Scientist: The target is a bacterial cytochrome c: MSTKKSKLLLAGVMLAITGGAFAATDADTQAQLDAIKGAIPKFAVPMREVGDRFQNMYFAAKDGNWALAAYMSKYMNGAMNPAKLTKAEEYKTWKSFYEGKFAAVDKTIQAKDLNGFEAAYTKVIDDCNSCHKKMDYPFIKVVKMKAPADIGIDYTVKSEPGDVPK

The starting design is a 75-residue minibinder: GFSDRERILATYLLYKYRELRQQGKSREEAWDYIRNSKYGSRFRQFPRVTRSFSRFLDKYGDSRFIRDHFQDYFF

In silico complex, binder last:
Amino acid sequence: MSTKKSKLLLAGVMLAITGGAFAATDADTQAQLDAIKGAIPKFAVPMREVGDRFQNMYFAAKDGNWALAAYMSKYMNGAMNPAKLTKAEEYKTWKSFYEGKFAAVDKTIQAKDLNGFEAAYTKVIDDCNSCHKKMDYPFIKVVKMKAPADIGIDYTVKSEPGDVPK
Amino acid sequence: GFSDRERILATYLLYKYRELRQQGKSREEAWDYIRNSKYGSRFRQFPRVTRSFSRFLDKYGDSRFIRDHFQDYFF
Repeated sequence: MSTKKSKLLLAGVMLAITGGAFAATDADTQAQLDAIKGAIPKFAVPMREVGDRFQNMYFAAKDGNWALAAYMSKYMNGAMNPAKLTKAEEYKTWKSFYEGKFAAVDKTIQAKDLNGFEAAYTKVIDDCNSCHKKMDYPFIKVVKMKAPADIGIDYTVKSEPGDVPK
Repeated sequence: GFSDRERILATYLLYKYRELRQQGKSREEAWDYIRNSKYGSRFRQFPRVTRSFSRFLDKYGDSRFIRDHFQDYFF
């Protein structure tokens, strides 16, 4: 580099350092946000939270804790909210799936219809597995579990689906 | 409501808080650890999220349903 180019580089570096420091402050903030976004769980952890609540929902409905069944459906959907931030396209697929496939389950919960719930729950297991297969995870098969995921809850409290706070 | 940037930060704080609670820290110890560590210093530019998360923990930090309350609070 010429002496003139080196002096312009130093002057430009001083101005670029000043402007670069100002821009680097904003870029540093965005880089930190991007790193944080990369560090929060993406899809597998939210989906496990979905699975746990789906599992708990069955035992709540079976034992007449209909508020707890409705609660589990609501927060099963809510558990996917982090994916809205990290996996937006996959989240849209989840949203459509939940709205399209859990509507029948939710209707049986609102009606306190155990027989209808049993049938709708069994059908939606097939829907879960169809989606896993479509997404190249055919080896992740949802089954009806023999126990709830959270055994620290009393599933036998009799309740109404409308008891869930809005 | 909260922006997506604020929700990203709040989500990170929740996962970190729960990790520390699973390690045996109390609610106060876990939040003090986060606020006084390198993690907390990165969020000083976002005082609304930090204050909101502190209030959230005051109300729900010992709830077994903290993840569900988090969705209502921040989403």

How does it sit?

Colleague: Every structure and binding outcome here is computed, not measured. Binder helix 1 lies against the target's hydrophobic Leu33, Ile36, Ile40 and Leu85, and helix 3 reaches target Thr29 and Gln32. Helix 5 and nearby loops meet the target's Tyr71, Tyr75 and Asn81, and its charged Glu49, Arg53 and Asp150.

Scientist: With that as the baseline, what about Tyr12Gln and Arg64Val? Tyr12, in helix 1, covers target Ile36, Ala39 and Ile40; loop residue Arg64 forms a salt bridge with target Asp150 and touches Gly152.

Colleague: The predicted effect is strongly negative, and the mutant has no reliable pose. Giving up both aromatic packing and a charge pair probably costs too much.

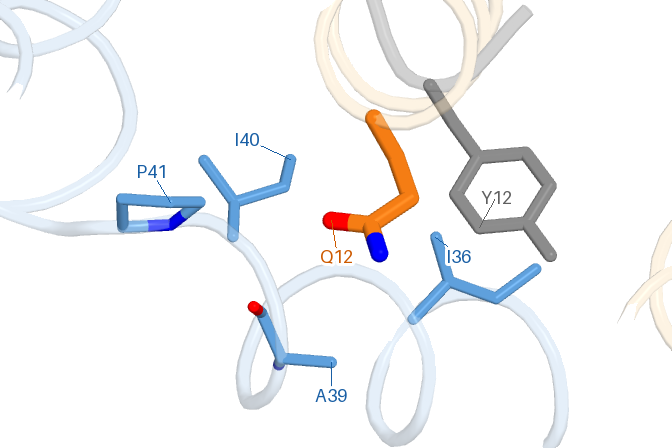
Tyr12Gln, old side chain gray and new orange, with target Ile36, Ala39, Ile40 and Pro41 in blue. Each close-up shows one of several predicted models, with close polar atoms joined by dashes; the text follows the consensus of the predictions, so the two can differ.

Scientist: And Arg27Ala in helix 2 with Tyr73Glu in helix 5? Neither original residue steadily touches the target.

Colleague: This pair is expected to enhance affinity and joins the baseline. Neither new residue makes a steady contact, but binder Arg5 gains a hydrogen bond to target Gln30, while binder Ile8 and Arg42 reach target Ile36 and Thr29, respectively. Any benefit seems indirect; the contacts don't show how it arises.

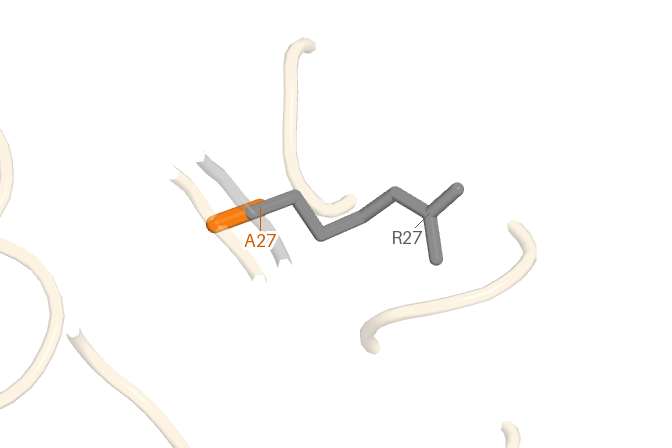
Arg27Ala, with no target residue near enough to draw.

Scientist: What about the loop substitutions Arg64Ser and Phe75Met? Arg64 pairs with target Asp150, and Phe75 rests on target Asn81, Lys84 and Leu85.

Colleague: They are expected to reduce affinity sharply. Ser64 has no lasting contact, Met75 keeps only Asn81, and binder Tyr39 leaves target Gln32. Serine cannot replace the charge, and flexible methionine probably covers the patch less well than a ring.

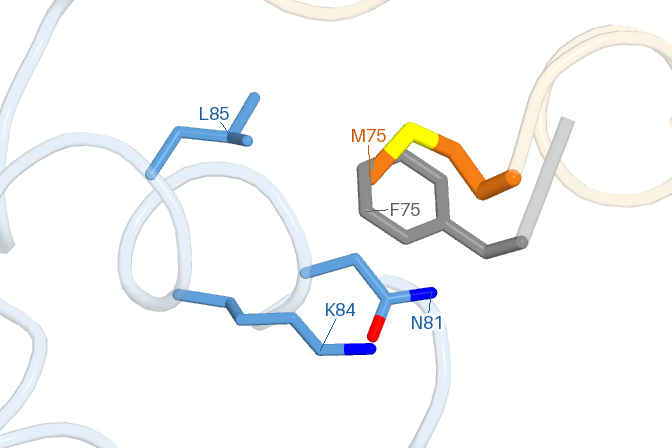
Phe75Met beside target Asn81, Lys84 and Leu85.

Scientist: Arg7 in helix 1 touches target Leu85, and Tyr39 in helix 3 touches target Gln32 and Ile36. How does Arg7Phe with Tyr39His fare?

Colleague: Its predicted effect is strongly negative. No dependable pose emerges, so contacts cannot explain it. Histidine may be too polar for Ile36, or phenylalanine may fit poorly beside Leu85.

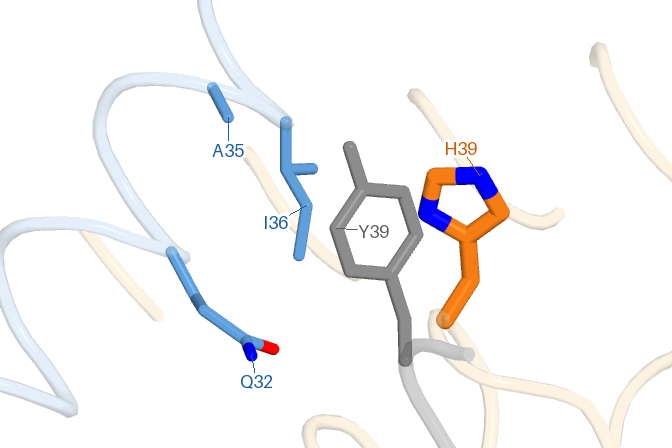
Tyr39His laid onto the baseline pose, with target Gln32, Ala35 and Ile36.

Scientist: Take Arg5Trp and Ile8Gln, both in helix 1. Arg5 bonds to target Gln30 and touches Leu33; Ile8 sits against target Ile36, Lys37 and Leu85.

Colleague: Affinity is expected to be greatly reduced. Trp5 meets target Thr29 and Leu33 without the hydrogen bond, and Gln8 retains only Leu85. Binder His69 gains target Tyr71, but binder Leu9 loses Leu33. A polar amide at position 8 plausibly suits this greasy surface poorly, though either substitution could be responsible.

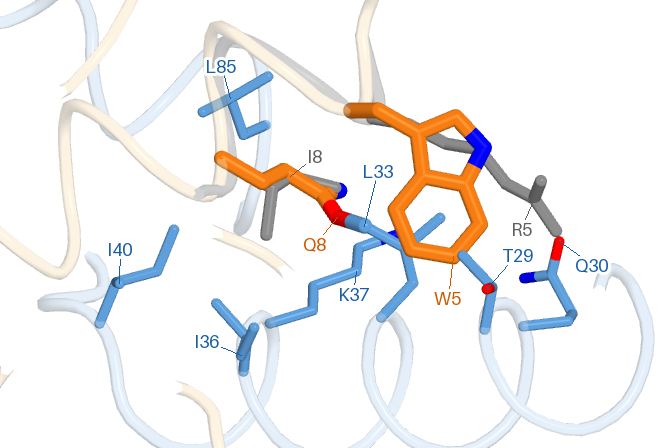
Ile8Gln and Arg5Trp among target Thr29, Gln30, Leu33, Ile36, Lys37 and Leu85.

Scientist: What of Tyr39Phe and Arg64Asn, where the tyrosine lies on target Gln32 and Ile36 and the arginine pairs with target Asp150?

Colleague: The predicted effect is negative. Phe39 holds Ile36 alone, and Asn64 has no stable partner. The missing hydroxyl may matter, as may trading a long cation for a short, neutral amide.

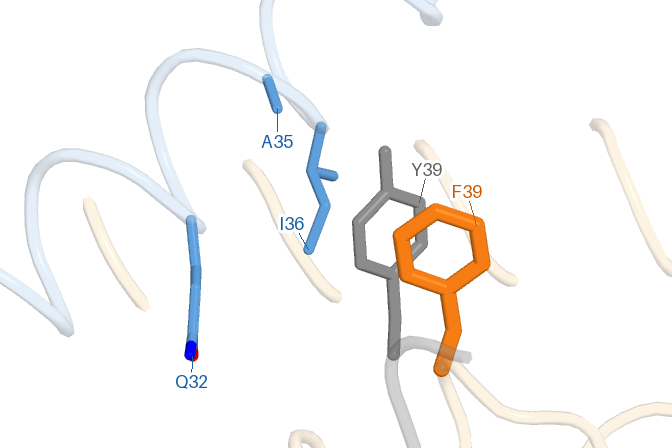
Tyr39Phe near target Gln32, Ala35 and Ile36.

Scientist: Loop residue Phe65 contacts target Tyr71 and Ile153, and Asp72 in helix 5 contacts target Tyr75. What do Phe65Leu and Asp72Ser do?

Colleague: Predicted affinity is about unchanged, so the baseline stays. Leu65 keeps Tyr71 but not Ile153, and Ser72 only grazes Tyr75. Both positions appear to tolerate smaller side chains, perhaps because leucine preserves enough hydrophobic contact.

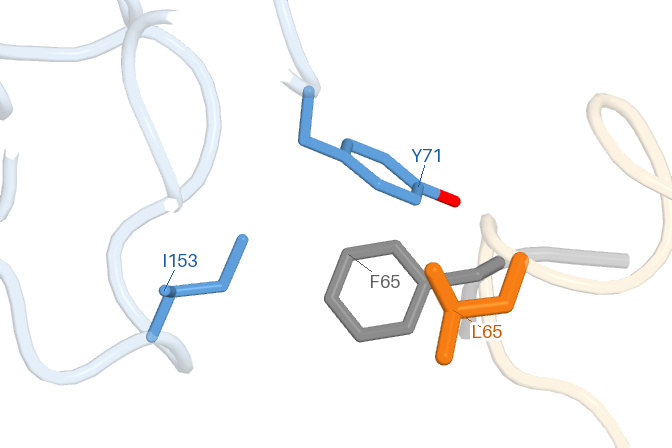
Phe65Leu with target Tyr71 and Ile153.

Scientist: And Tyr15Leu with Phe75Ile? Tyr15, in helix 1, lies on target Pro41 and Val45, and Phe75 on target Asn81, Lys84 and Leu85.

Colleague: That mutant is expected to reduce affinity greatly, and it cannot be placed with confidence. Both replacements are hydrophobic, which suggests that the breadth of one or both rings matters.

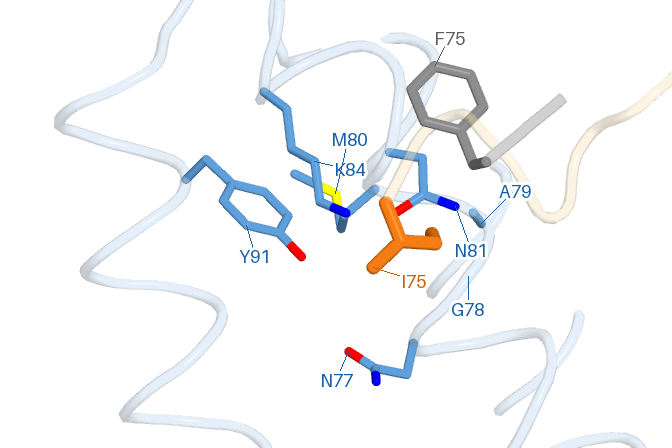
Phe75Ile laid onto the baseline pose, with target residues including Gly78, Asn81 and Lys84.

Scientist: Consider Leu9Val and Asp68Pro. Leu9 in helix 1 touches target Leu33 and Ile36. Asp68 in helix 5 bridges to target Arg53, hydrogen-bonds to Tyr71, and rests against Tyr71 and Tyr75.

Colleague: Here the predicted effect is negative. Shorter Val9 hardly reaches its partners, and Pro68 keeps its neighbours without the polar bonds. Binder Tyr15 gains target Ile40, but helix 3 loses contacts with target Thr29 and Gln32. Looser packing may contribute, and proline may strain helix 5.

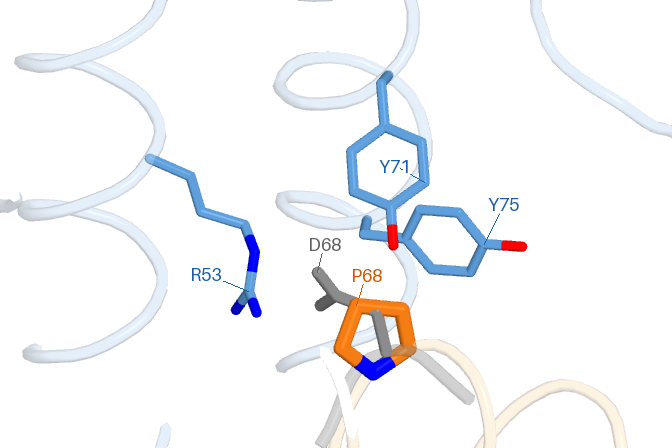
Asp68Pro facing target Arg53, Tyr71 and Tyr75.

Scientist: What if Asp68Gln alters that same site, while Phe75Leu replaces the ring on target Asn81, Lys84 and Leu85?

Colleague: A large negative effect is predicted. Gln68 touches target Arg53 and Tyr75 but loses the salt bridge and Tyr71. Leu75 merely brushes Asn81 and Lys84, and binder Tyr39 loses target Gln32. The missing ring is again a suspect, though it isn't isolated.

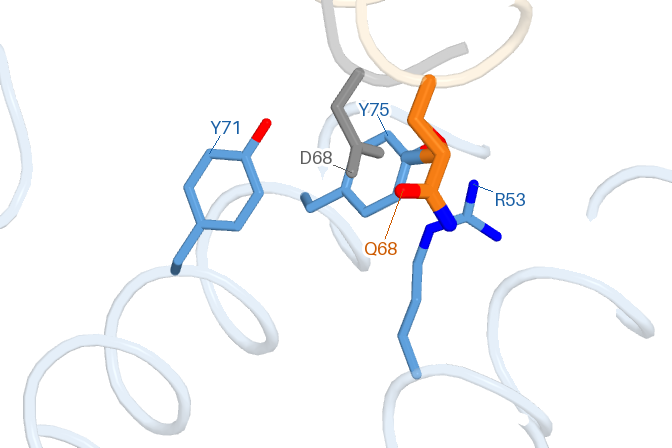
Asp68Gln beside target Arg53, Tyr71 and Tyr75.

Scientist: How about Arg64Asn with Asp72Glu, changing the partners of target Asp150 and Tyr75?

Colleague: They are expected to reduce affinity substantially. Longer Glu72 stays on Tyr75, hydrogen-bonds to it and adds a salt bridge to target Lys74, while Asn64 lets go of Asp150. The new charge pair apparently cannot replace the old one, and glutamate may carry its own cost.

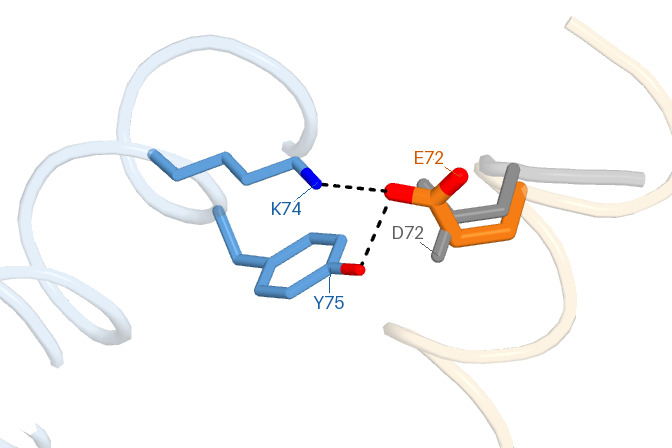
Asp72Glu with target Lys74 and Tyr75.

Scientist: And Arg5Thr with Tyr39Val? The arginine meets target Gln30 and Leu33, the tyrosine target Gln32 and Ile36.

Colleague: The predicted effect is negative. Thr5 keeps only Leu33 and Val39 only Ile36. Binder Arg42 gains a hydrogen bond to target Thr29, but binder Leu9 loses Leu33. These short, branched side chains probably lack the reach of the originals.

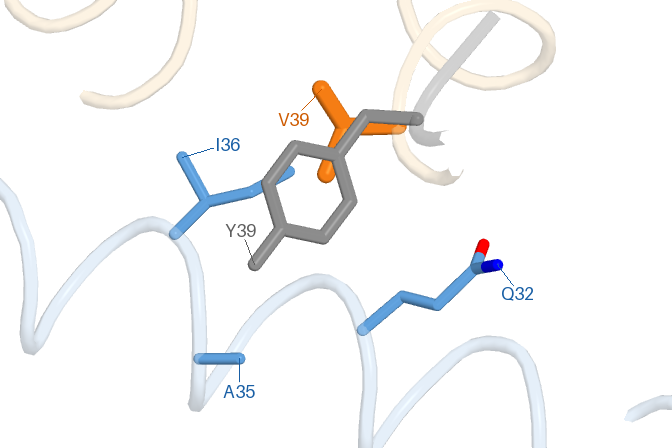
Tyr39Val near target Gln32, Ala35 and Ile36.

Scientist: Arg42 in helix 3 touches target Thr29 and hydrogen-bonds to Gln32, while loop residue Phe46 skims target Leu33. What happens with Arg42Tyr and Phe46Val?

Colleague: This mutant is expected to reduce affinity. Tyr42 lies against target Gln32 and Ile36, and Val46 makes no persistent contact. Binder Arg5 loses its bond to target Gln30, and binder Tyr39 loses Gln32. The new ring may disturb its neighbours, or valine may leave a gap.

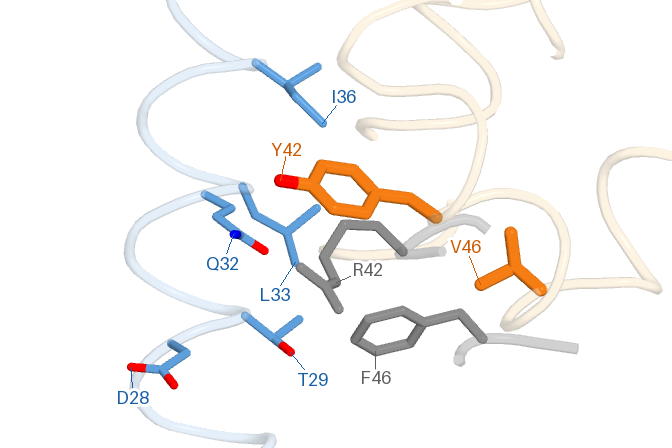
Arg42Tyr and Phe46Val with target Asp28, Thr29, Gln32, Leu33 and Ile36.

Scientist: What about Arg7Lys and Arg42Ile? Arg7 rests on target Leu85, and Arg42 has those contacts with target Thr29 and Gln32.

Colleague: The predicted effect is positive, and both enter the baseline. Lys7 still touches Leu85. Ile42 gives up Thr29 and the hydrogen bond, settling against target Gln32, Leu33 and Ile36, while binder Tyr39 loses Gln32. A compact hydrophobe plausibly completes this patch, although lysine's share cannot be separated.

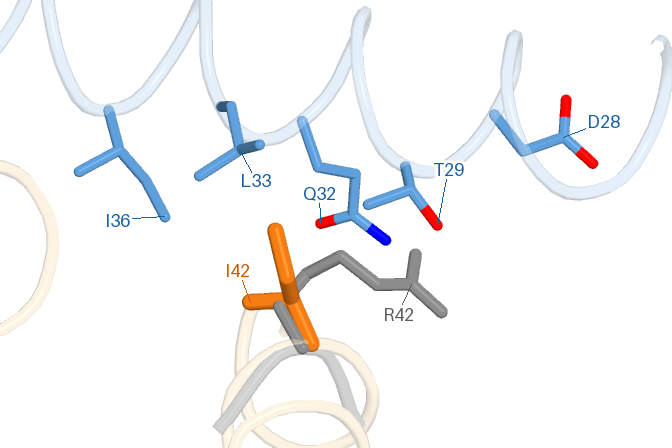
Arg42Ile with target Asp28, Thr29, Gln32, Leu33 and Ile36.

Scientist: In this baseline, Arg67 in helix 5 pairs with target Glu49, and Phe75 touches target Asn81 and Leu85. How do Arg67His and Phe75His compare?

Colleague: They are expected to reduce affinity. His67 only grazes target Glu49 and Arg53, while His75 keeps both partners. Other contacts shift: binder Arg18 picks up Glu49, and binder His69 replaces Asp72 in bonding to target Tyr75. Histidine, polar but mostly neutral, probably matches neither arginine's charge nor phenylalanine's hydrophobicity.

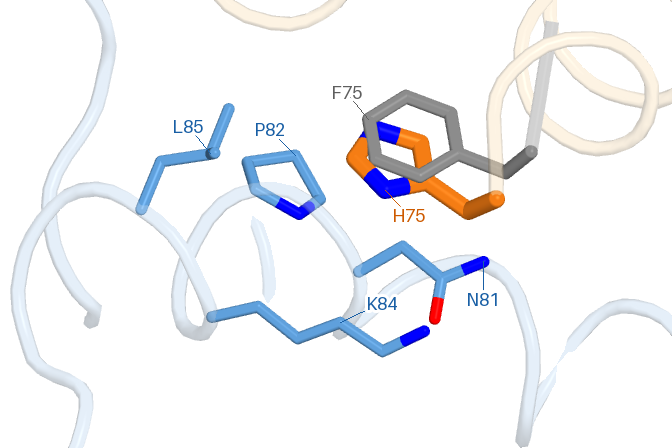
Phe75His beside target Asn81, Pro82, Lys84 and Leu85.

Scientist: And Tyr12Asp with Asp72Glu? Tyr12 covers target Ile36, Ala39 and Ile40, and Asp72 hydrogen-bonds to target Tyr75.

Colleague: The predicted effect is heavily negative. Glu72 bonds to target Lys74 and Tyr75, but Asp12 loses Ala39. Binder Leu9 comes off target Leu33 and Ile36, and binder Tyr39 off Ile36. A carboxylate against isoleucines likely unsettles the hydrophobic cluster.

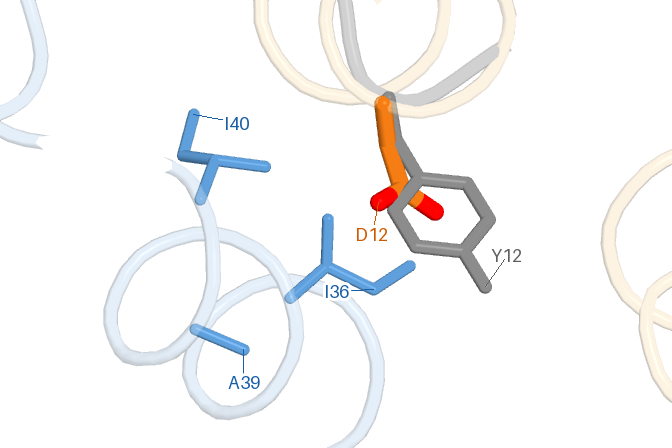
Tyr12Asp against target Ile36, Ala39 and Ile40.

Scientist: Asp4 in helix 1 touches target Leu85, and Tyr39 now lies on target Ala35 and Ile36. What of Asp4Tyr with Tyr39Gln?

Colleague: Reduced affinity is expected. Tyr4 keeps Leu85 and hydrogen-bonds to target Lys37, but binder Ile8 loses Leu85, and Gln39 retains only Ile36. The added bond may not repay the lost packing.

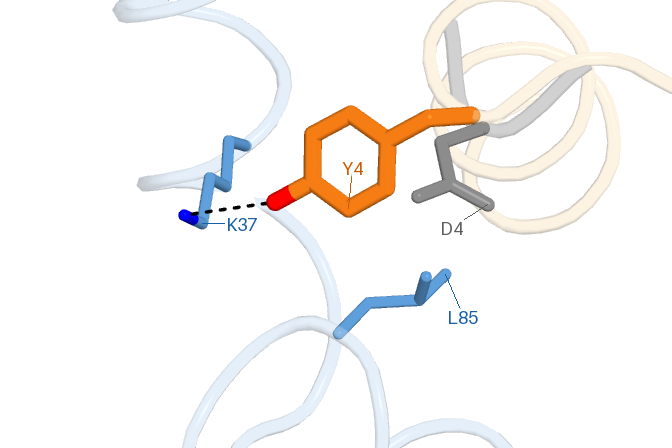
Asp4Tyr with target Lys37 and Leu85.

Scientist: How about Glu19Asp and Asp68Phe? Glu19 in helix 1 has no steady partner; Asp68 bonds to target Arg53 and Tyr71 and touches Tyr75.

Colleague: The predicted effect is roughly neutral, and the baseline stands. Asp19 also lacks a partner, while Phe68 nestles among target Arg53, Tyr71, Met72 and Tyr75. Binder Gln71 switches its hydrogen bond from target Asn81 to Arg53. Aromatic packing may offset the lost polar bonds.

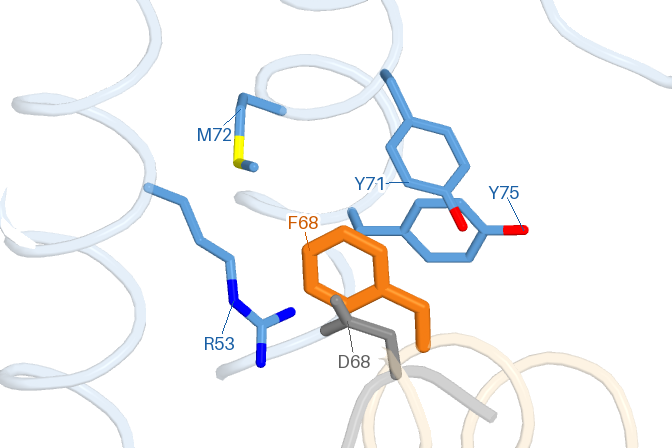
Asp68Phe among target Arg53, Tyr71, Met72 and Tyr75.

Scientist: Which design comes out best?

Colleague: The one carrying Arg7Lys, Arg27Ala, Arg42Ile and Tyr73Glu. Together they are expected to enhance affinity greatly over the start, with a confidently modelled interface. Its sequence is: GFSDREKILATYLLYKYRELRQQGKSAEEAWDYIRNSKYGSIFRQFPRVTRSFSRFLDKYGDSRFIRDHFQDEFF

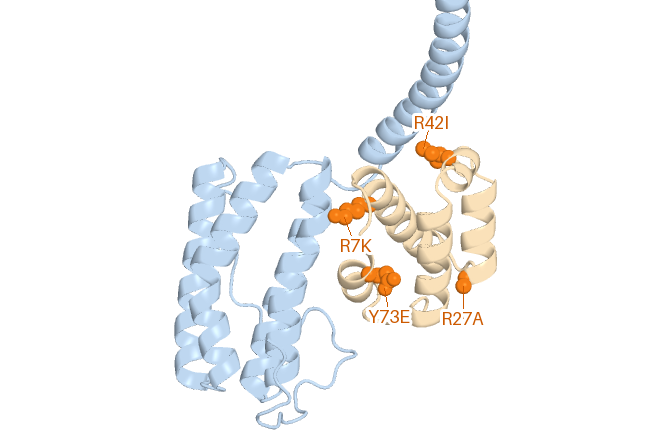
The final complex, target pale blue and binder pale orange, with side chains that differ from the start as orange spheres.

Scientist: So what does this target want from a binder?

Colleague: The predictions favor hydrophobic cover over target Leu33, Ile36 and Ile40, supplied by binder Ile8, Leu9 and Ile42 and the rings of Tyr12 and Tyr39. They also favor binder Tyr15 on target Pro41 and Val45, binder Phe75 on target Asn81 and Leu85, and arginines at binder positions 5, 64 and 67, reaching target Gln30, Asp150 and Glu49. Binder position 65 seems to accept leucine, 72 serine, and 68 either aspartate or phenylalanine.

Because the substitutions come in pairs, each preference is an inference. Still, the predictions argue against polar replacements in the hydrophobic cluster, against replacing the rings at 12, 15, 39 and 75, and against giving up the salt bridge to target Asp150, even when a new bond appears elsewhere.